# An antibody Fv against a bacterial cupin domain

The target is a bacterial (S)-ureidoglycine aminohydrolase cupin domain-containing protein: MEKVKVWKPTEEEIKKAKMWPTWSKEESVFDWYYDEPEQFYVVEGEVEVTLDDGTKVSFGAGNMVWFNASVKCTWNVKKKIFKHYSIG

The starting Fv is: VH: QVQLVQSGAEVKKPGASVKVSCKASGYTFTNKLIHWVRQAPGQGLEWMGYISLYDDYIKYAQNFQDRVTMTRDTSISTAYMELSRLRSDDTAVYYCARLDYSLQYSTGLAYWGQGTTVTVSS VL: DIVMSQSPSSLSASVGDRVTITCKSSQSLTEVHEFGIRLAWYQQKPGKSPKLLIYWASTRASGVPDRFSGSGSGTDFTLTISSLQPEDFATYYCQQSLQGRTFGQGTKLEIK

Backbone model:
């Protein structure tokens, strides 16, 4: 099962995503577990996520990101992130 | 307002299967995950897994993986849980439940169906 | 798999009492982030569906009275009812959501 996807969304996808709730986080490192899948559109920021198998994934402003459920990871927020997110 | 309405009680014999439905209503974002939880008489709660009403994401709890099948009908916002090769210890109330997706990153199951009693007896 | 153990299994109390129920996980549930810990508390009355009381270990769900509070970190968690009311006689469950979801075995709170 694919654990994470990062892509450049269409204008329609962005319009839809901007109706989702928002979240922001200052530069920091923290552990995270995806109880349910999450999709989010990044408005600003720069993040590197390390999965529990050591795989690294980077994303930033302009990316759509999707994480599957049951994913353990560590987030490294390199520049303050602001995102619109949808869980489930 | 979010509502989960389940199908009625079932009486089954060992070896049979049961299929419980859970219809979600309320807001259109009901295309989210439906969790299934069961409770044997006098016992605690046991999580069985979840299914998305919108995408093809399904997660089964390890203890149920070989006997549970979850499906959905997106046109009527309904999830189904089917448990096969029933045994007497599958006698339980089966609940559907979901998170409150209006809250930032809540992880608690905020909305529950009324429960479906399944009795397995010879 | 993360095992959740509650204590006591049952207790009797009077209206107005302060009640404390504990929950212990086999693994730490602590994550360093702004929302808290992946632990929830539920109330269930006979013949009824569970009702979410607390999530993130200490955040009250909508409509839950102030007399309910949650605390704890790591592996040790507590649900407190500061002044017991007649409608609080029920069974209480903790639940972790760090790896799948597992519930404690429950604590039955009965009227004395």
């Amino acid at each position: 099962m694919e654990k994470v996807k990062v892509w450049k969304p269409t204008e329609e996808e962005i319009k839809k995503a901007k109706m989702w709730p928002t979240w922001s986080k200052e530069e920091s490192v923290f552990d995270w577990y995806y109880d349910e899948p999450e999709q989010f559109y990044v408005v600003e920021g720069e993040v590197e996520v390390t999965l529990d198998d050591g795989t690294k994934v980077s994303f930033g402003a302009g990316n759509m990101v999707w994480f599957n459920a049951s994913v353990k990871c560590t987030w490294n927020v390199k520049k303050k992130i602001f995102k619109h997110y949808s869980i489930g | 307002q979010v509502q989960l309405v389940q199908s009625g009680a079932e009486v089954k014999k060992p070896g049979a299967s049961v299929k419980v439905s859970c219809k979600a209503s309320g807001y259109t974002f009901t295309n989210k995950l439906i969790h299934w939880v069961r409770q044997a008489p006098g016992q605690g709660l046991e999580w069985m897994g979840y299914i998305s009403l919108y995408d093809d994401y399904i997660k089964y709890a390890q203890n149920f993986q070989d006997r549970v099948t979850m499906t959905r009908d997106t046109s009527i916002s309904t999830a189904y849980m089917e448990l096969s090769r029933l045994r007497s210890d599958d006698t339980a109330v089966y609940y559907c439940a979901r998170l409150d997706y209006s809250l930032q990153y809540s992880t608690g199951l905020a909305y529950w169906g009324q429960g479906t009693t399944v009795t397995v007896s010879s | 798999d993360i095992v959740m153990s509650q204590s006591p299994s049952s207790l009797s109390a009077s209206v107005g009492d302060r009640v404390t129920i504990t929950c212990k996980s086999s693994q730490s549930l602590t994550e360093v982030h702004e929302f808290g810990i992946r632990l929830a508390w539920y109330q269930q009355k006979p013949g009824k569906s569970p009702k979410l009381l607390i999530y993130w270990a200490s955040t009250r769900a909508s409509g839950v009275p102030d007399r309910f509070s949650g605390s704890g970190s790591g592996t040790d968690f507590t649900l407190t009812i500061s002044s017991l009311q007649p409608e609080d006689f029920a069974t209480y469950y903790c639940q972790q959501s760090l790896q799948g979801r597992t519930f404690g075995q429950g604590t039955k709170l009965e009227i004395k």

The site combines aromatic target residues (W23, W32, Y33, Y85), acidic ones (D35, E36, E38) and the C-terminal stretch S86 to G88. At the start, VH covers target E36, E38 and the C-terminus, while VL lies against target W23, W32, Y33 and D35.

Binder residues are marked VH or VL and numbered sequentially along each chain. All structures and effects come from a computational model's assessment of the interface, and none is confirmed by experiment. Each mutant is made from, and compared with, the best design so far, called the baseline.

## The VL loops and their surroundings

What happens with four VL substitutions: E to M at position 31, H to Y at 33, F to M at 35 and S to N at 97?

The mutant is predicted to improve binding greatly and becomes the baseline. VL M31 lies against target D31 and W32, which the glutamate only grazed, possibly relieving repulsion from D31. VL Y33 trades the histidine's contact with target W32 for V29, F30 and D31, adding a backbone hydrogen bond to D31. VL M35 meets target F30 and W32 instead of W23, and VL N97 hydrogen-bonds to target D35, which serine hardly reached. The four substitutions share the credit.

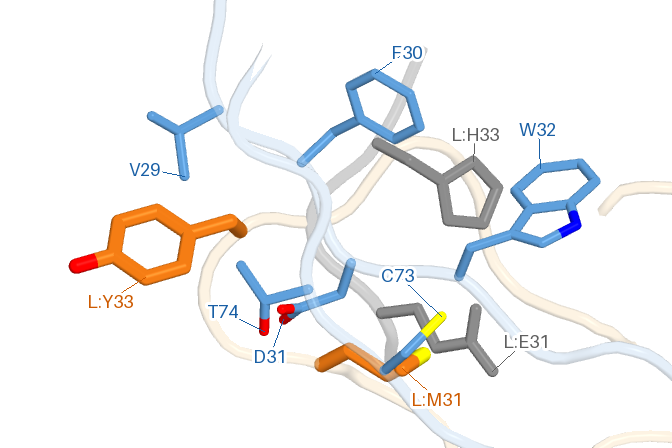
VL H to Y at 33 and E to M at 31 are overlaid near target V29 to W32, with old side chains gray, new ones orange and target residues blue. These views use one predicted model apiece and draw its polar contacts as dashes; the text goes by what most predictions agree on, which may be fewer bonds.

How does L to Q at VH position 99 fare alongside V to W at VL position 32?

It underperforms in silico, so the baseline stands. VL W32 covers target D31, W32 and Y33, where valine offered a backbone hydrogen bond to D31. VH Q99, however, gives up most of the leucine's contact with target E36. The pose shifts, and VH H35, Y57 and K59 each lose a hydrogen bond, which may outweigh the new packing.

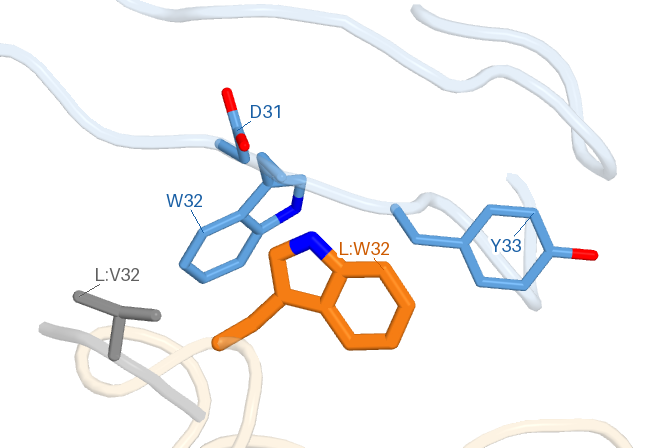
VL V to W at 32 is shown beside target D31, W32 and Y33.

What follows from VL Y to H at position 33, M to Y at 35, N to S at 97 and L to I at 98?

This set is predicted to impair binding and is dropped. In a shifted pose, VL H33 leaves target D31 for W23, K25 and W32, and VL Y35 reaches target E38 and K83 with hydrogen bonds. Meanwhile, VL S97 loses the bond to target D35, and VL I98 loses the leucine's packing against target Y33 and K72. The new contacts apparently fail to compensate.

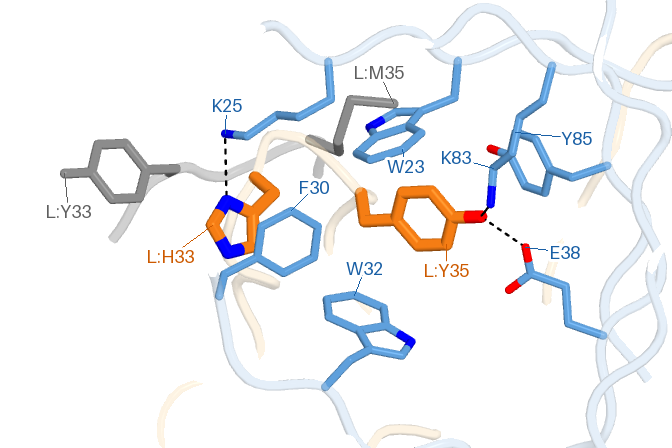
VL M to Y at 35 and Y to H at 33 appear among target W23, K25, W32, E38 and K83.

And VL M to E at position 35, with Q to G at 99?

The pair outperforms in silico and is carried forward. VL E35 keeps the methionine's contact with target F30, gives up W32 and forms a salt bridge with target K25. VL position 99 only brushes the target before and after, so the charge pair is the likelier cause, though it is not tested alone.

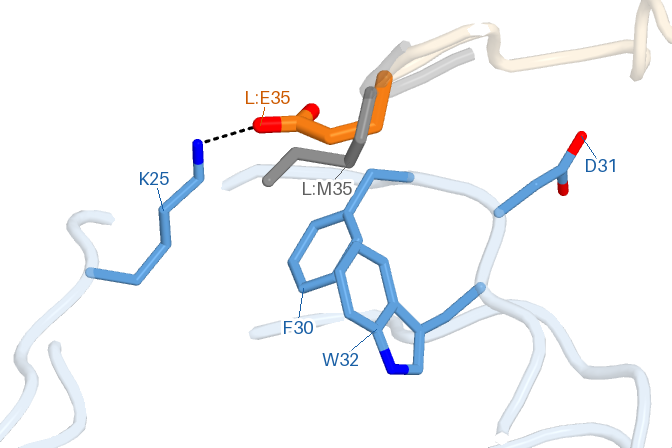
VL M to E at 35 is shown with target K25, F30, D31 and W32.

## The CDR3 loops and their neighbours

What does Y to P at VH position 101 do?

It is predicted to improve binding by a wide margin and joins the baseline. The tyrosine hydrogen-bonded to target E36 and rested against E36 and I87, whereas proline makes no lasting contact. The gains appear in CDR-H1: the VH F29 backbone bonds to target S86, and VH T30 touches target P21 and pairs backbone to backbone with target I87. Removing the bulky ring, or stiffening CDR-H3, may let CDR-H1 settle against the target's last strand.

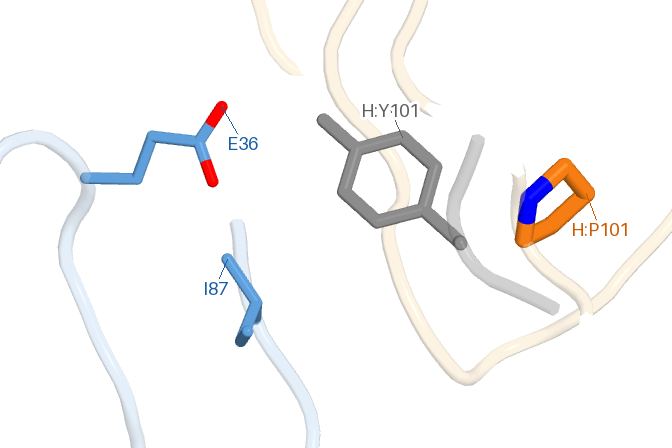
VH Y to P at 101 is shown beside target E36 and I87.

What about K to Q at VH position 32 with R to Y at VL position 101?

The mutant underperforms severely in silico and is discarded. In the baseline, VH K32 hydrogen-bonds to the backbone of target I87 and G88, and VL R101 forms a salt bridge with target D35. The mutant cannot be placed reliably, so its contacts are unknown. Removing two positive charges at an acidic site is a plausible cause.

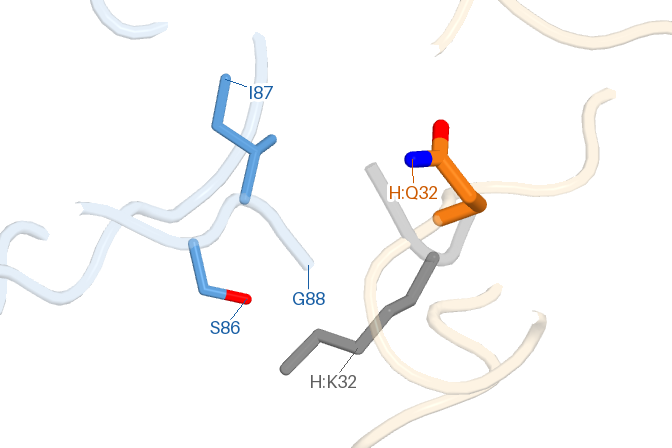
VH K to Q at 32 is laid onto the baseline pose near target S86, I87 and G88.

How do VL W to R at position 56 and L to I at 98 compare with the baseline?

They are predicted to impair binding greatly, and neither is kept. VL W56 had rested on target W32, and VL L98 on target Y33 and K72. No dependable pose emerges, so lost hydrophobic packing is only an inference.

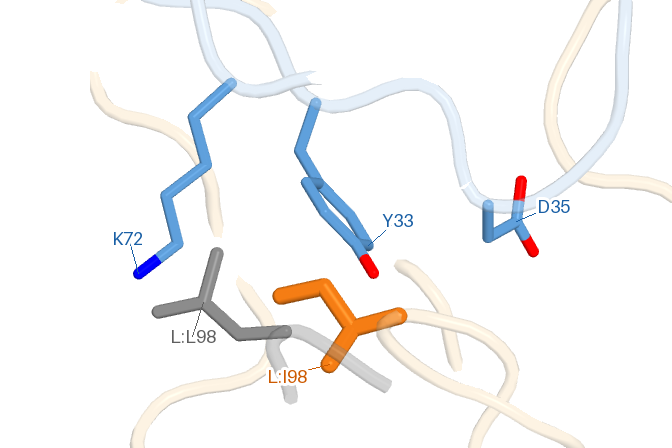
VL L to I at 98 is shown with target Y33, D35 and K72.

What if G to A at VH position 108 accompanies VL M to E at 31, Y to S at 33 and N to S at 97?

In silico, this mutant underperforms by far, leaving the baseline unchanged. VL E31 loses the methionine's contact with target D31. VL S33 retains only a trace of the tyrosine's hold on that strand, and VL S97 no longer bonds to target D35. VH position 108 has no stable contact either way, which points toward the VL substitutions.

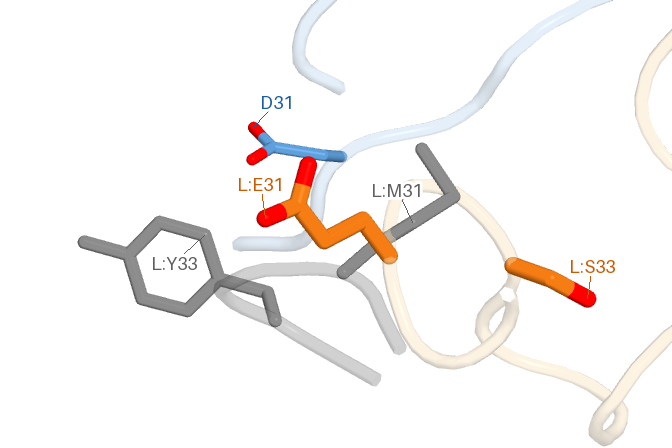
VL Y to S at 33 and M to E at 31 are shown near target D31.

What comes of Y to I at VH position 50 with N to R at VL position 97?

The combination is predicted to impair binding sharply and is set aside. VL R97 turns a hydrogen bond with target D35 into a salt bridge. VH I50, lacking the ring and hydroxyl, loses both the packing against target E36 and P37 and the bond to the D35 backbone. Contacts from VH F29 and T30 also disappear, and one charge pair seems too little in return.

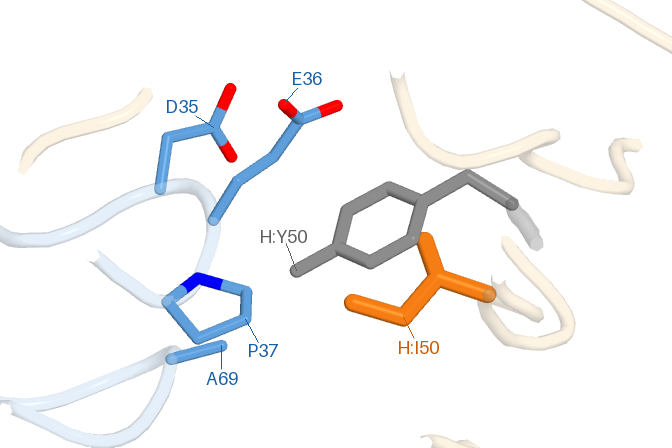
VH Y to I at 50 is shown with target D35, E36, P37 and A69.

## The CDR1 and CDR2 loops

How does the Fv respond to VH T to Q at position 30 and S to L at 52?

It underperforms heavily in silico, and the baseline holds. VH Q30 still touches target P21, and VH L52 presses on target G88, which serine only skimmed. Yet VH positions 30 and 32 both lose their backbone pairing with target I87. The larger side chains may push the loop off the strand.

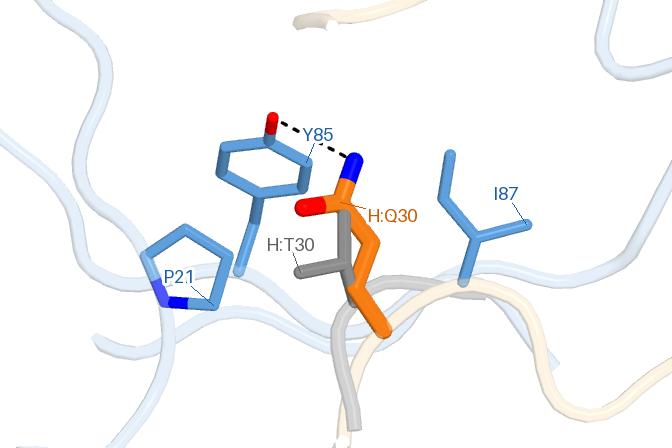
VH T to Q at 30 is shown near target P21, Y85 and I87.

What is the effect of N to S at VH position 31 plus W to M at VL position 56?

The pair is predicted to impair binding greatly and is not retained. VH N31 had bonded to target E36 and lain against I87, while VL W56 met target W32. The smaller replacements may fall short of these partners, but the pose is too uncertain to tell.

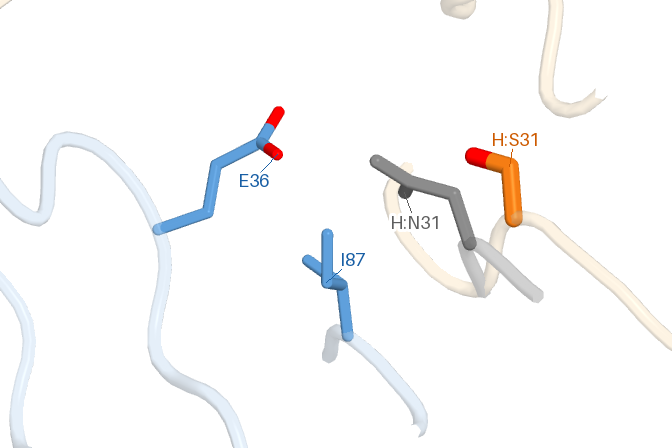
VH N to S at 31 is laid onto the baseline pose beside target E36 and I87.

How does H to K at VH position 35 fare?

It underperforms markedly in silico, so histidine stays. Lysine replaces the hydrogen bond to target E36 with a salt bridge and packing, but VH F29, T30 and N31 each lose a contact. Although the charge suits its partner, accommodating the longer side chain may unsettle CDR-H1.

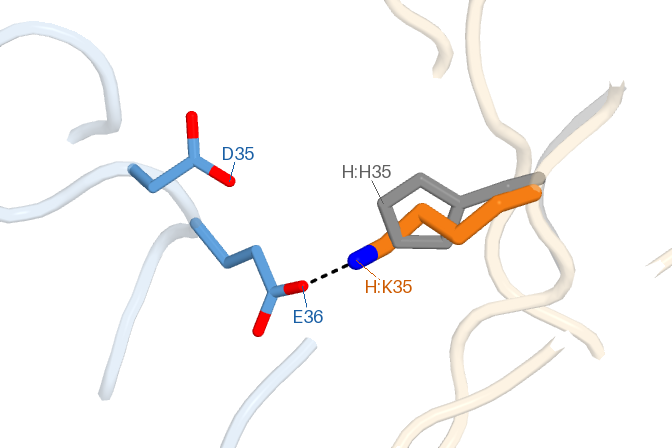
VH H to K at 35 is shown with target D35 and E36.

What does Y to S at VL position 33 do on its own?

It is predicted to impair binding severely, so tyrosine is kept. VL Y33 lies across target V29, F30, D31 and T74 and makes backbone hydrogen bonds to D31. With serine, no trustworthy pose is found. Serine has the same backbone groups, so the ring probably holds this loop in place.

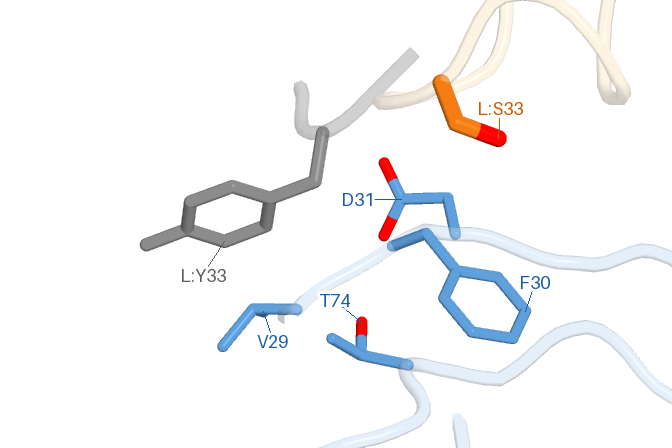
VL Y to S at 33 is laid onto the baseline pose near target V29, F30, D31 and T74.

And S to N at VH position 52?

This mutant underperforms in silico and is dropped. Both residues scarcely reach target G88, so direct contacts do not explain the result. The effect may be indirect, since VH F29 and K32 lose hydrogen bonds to target S86 and G88, respectively.

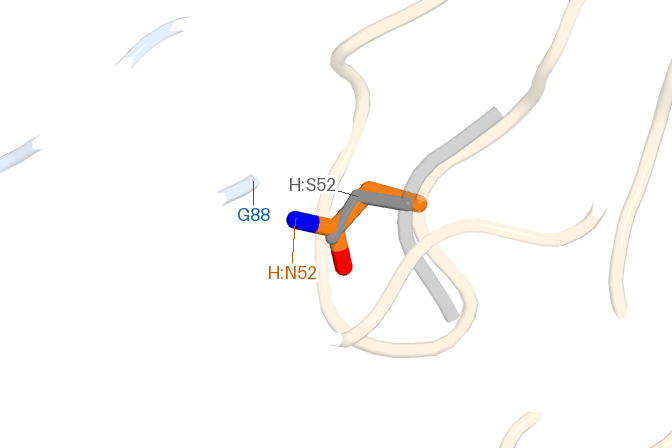
VH S to N at 52 is shown beside target G88.

What happens with VH F to H at position 29 and K to Y at 59?

Together they are predicted to impair binding greatly, and the baseline remains. VH H29 loses the packing against target W20 and the backbone bond to S86, while VH Y59 loses the lysine's bond to target S70. VH T30 and N31 also shed contacts, which gains at VH Y57 and VL R38 apparently cannot offset.

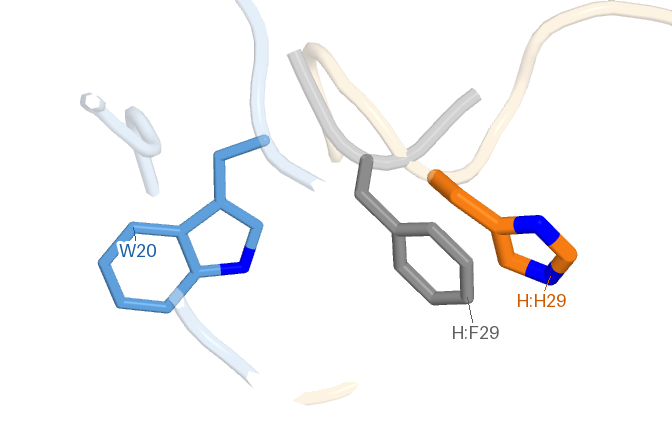
VH F to H at 29 is shown next to target W20.

## The whole interface

The best design carries VH P101 with VL M31, Y33, E35, N97 and G99, and it far outperforms the starting Fv in silico. Its sequence is: VH: QVQLVQSGAEVKKPGASVKVSCKASGYTFTNKLIHWVRQAPGQGLEWMGYISLYDDYIKYAQNFQDRVTMTRDTSISTAYMELSRLRSDDTAVYYCARLDPSLQYSTGLAYWGQGTTVTVSS VL: DIVMSQSPSSLSASVGDRVTITCKSSQSLTMVYEEGIRLAWYQQKPGKSPKLLIYWASTRASGVPDRFSGSGSGTDFTLTISSLQPEDFATYYCQQNLGGRTFGQGTKLEIK

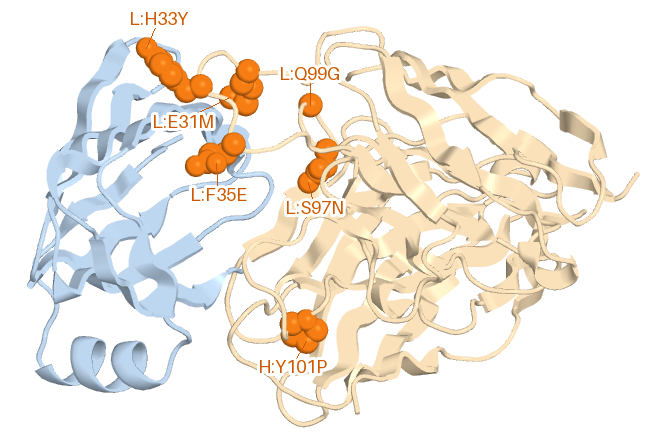
The final complex shows the target in pale blue and the Fv in pale orange, with side chains that differ from the start as orange spheres.

The predictions favor a binder that pairs its backbone with two target strands: VH T30 and K32 with target I87, and VL Y33 with target D31. Single substitutions support tyrosine over serine at VL 33, proline over tyrosine at VH 101, histidine over lysine at VH 35, and a small serine at VH 52.

Other preferences rest on modelled contacts and grouped substitutions. Target D35 and E36 suit hydrogen-bond donors such as VH N31, VH Y50 and VL N97, along with the positive VL R101. Target K25 suits an acid at VL 35. The target's aromatic residues are met by hydrophobic VH F29, VL W56 and VL L98, and by VH Y105, which is never varied.

The predictions disfavor trimming the contacting aromatic rings, adding bulk near the target's C-terminus, and gaining a salt bridge at the expense of the CDR-H1 backbone contacts.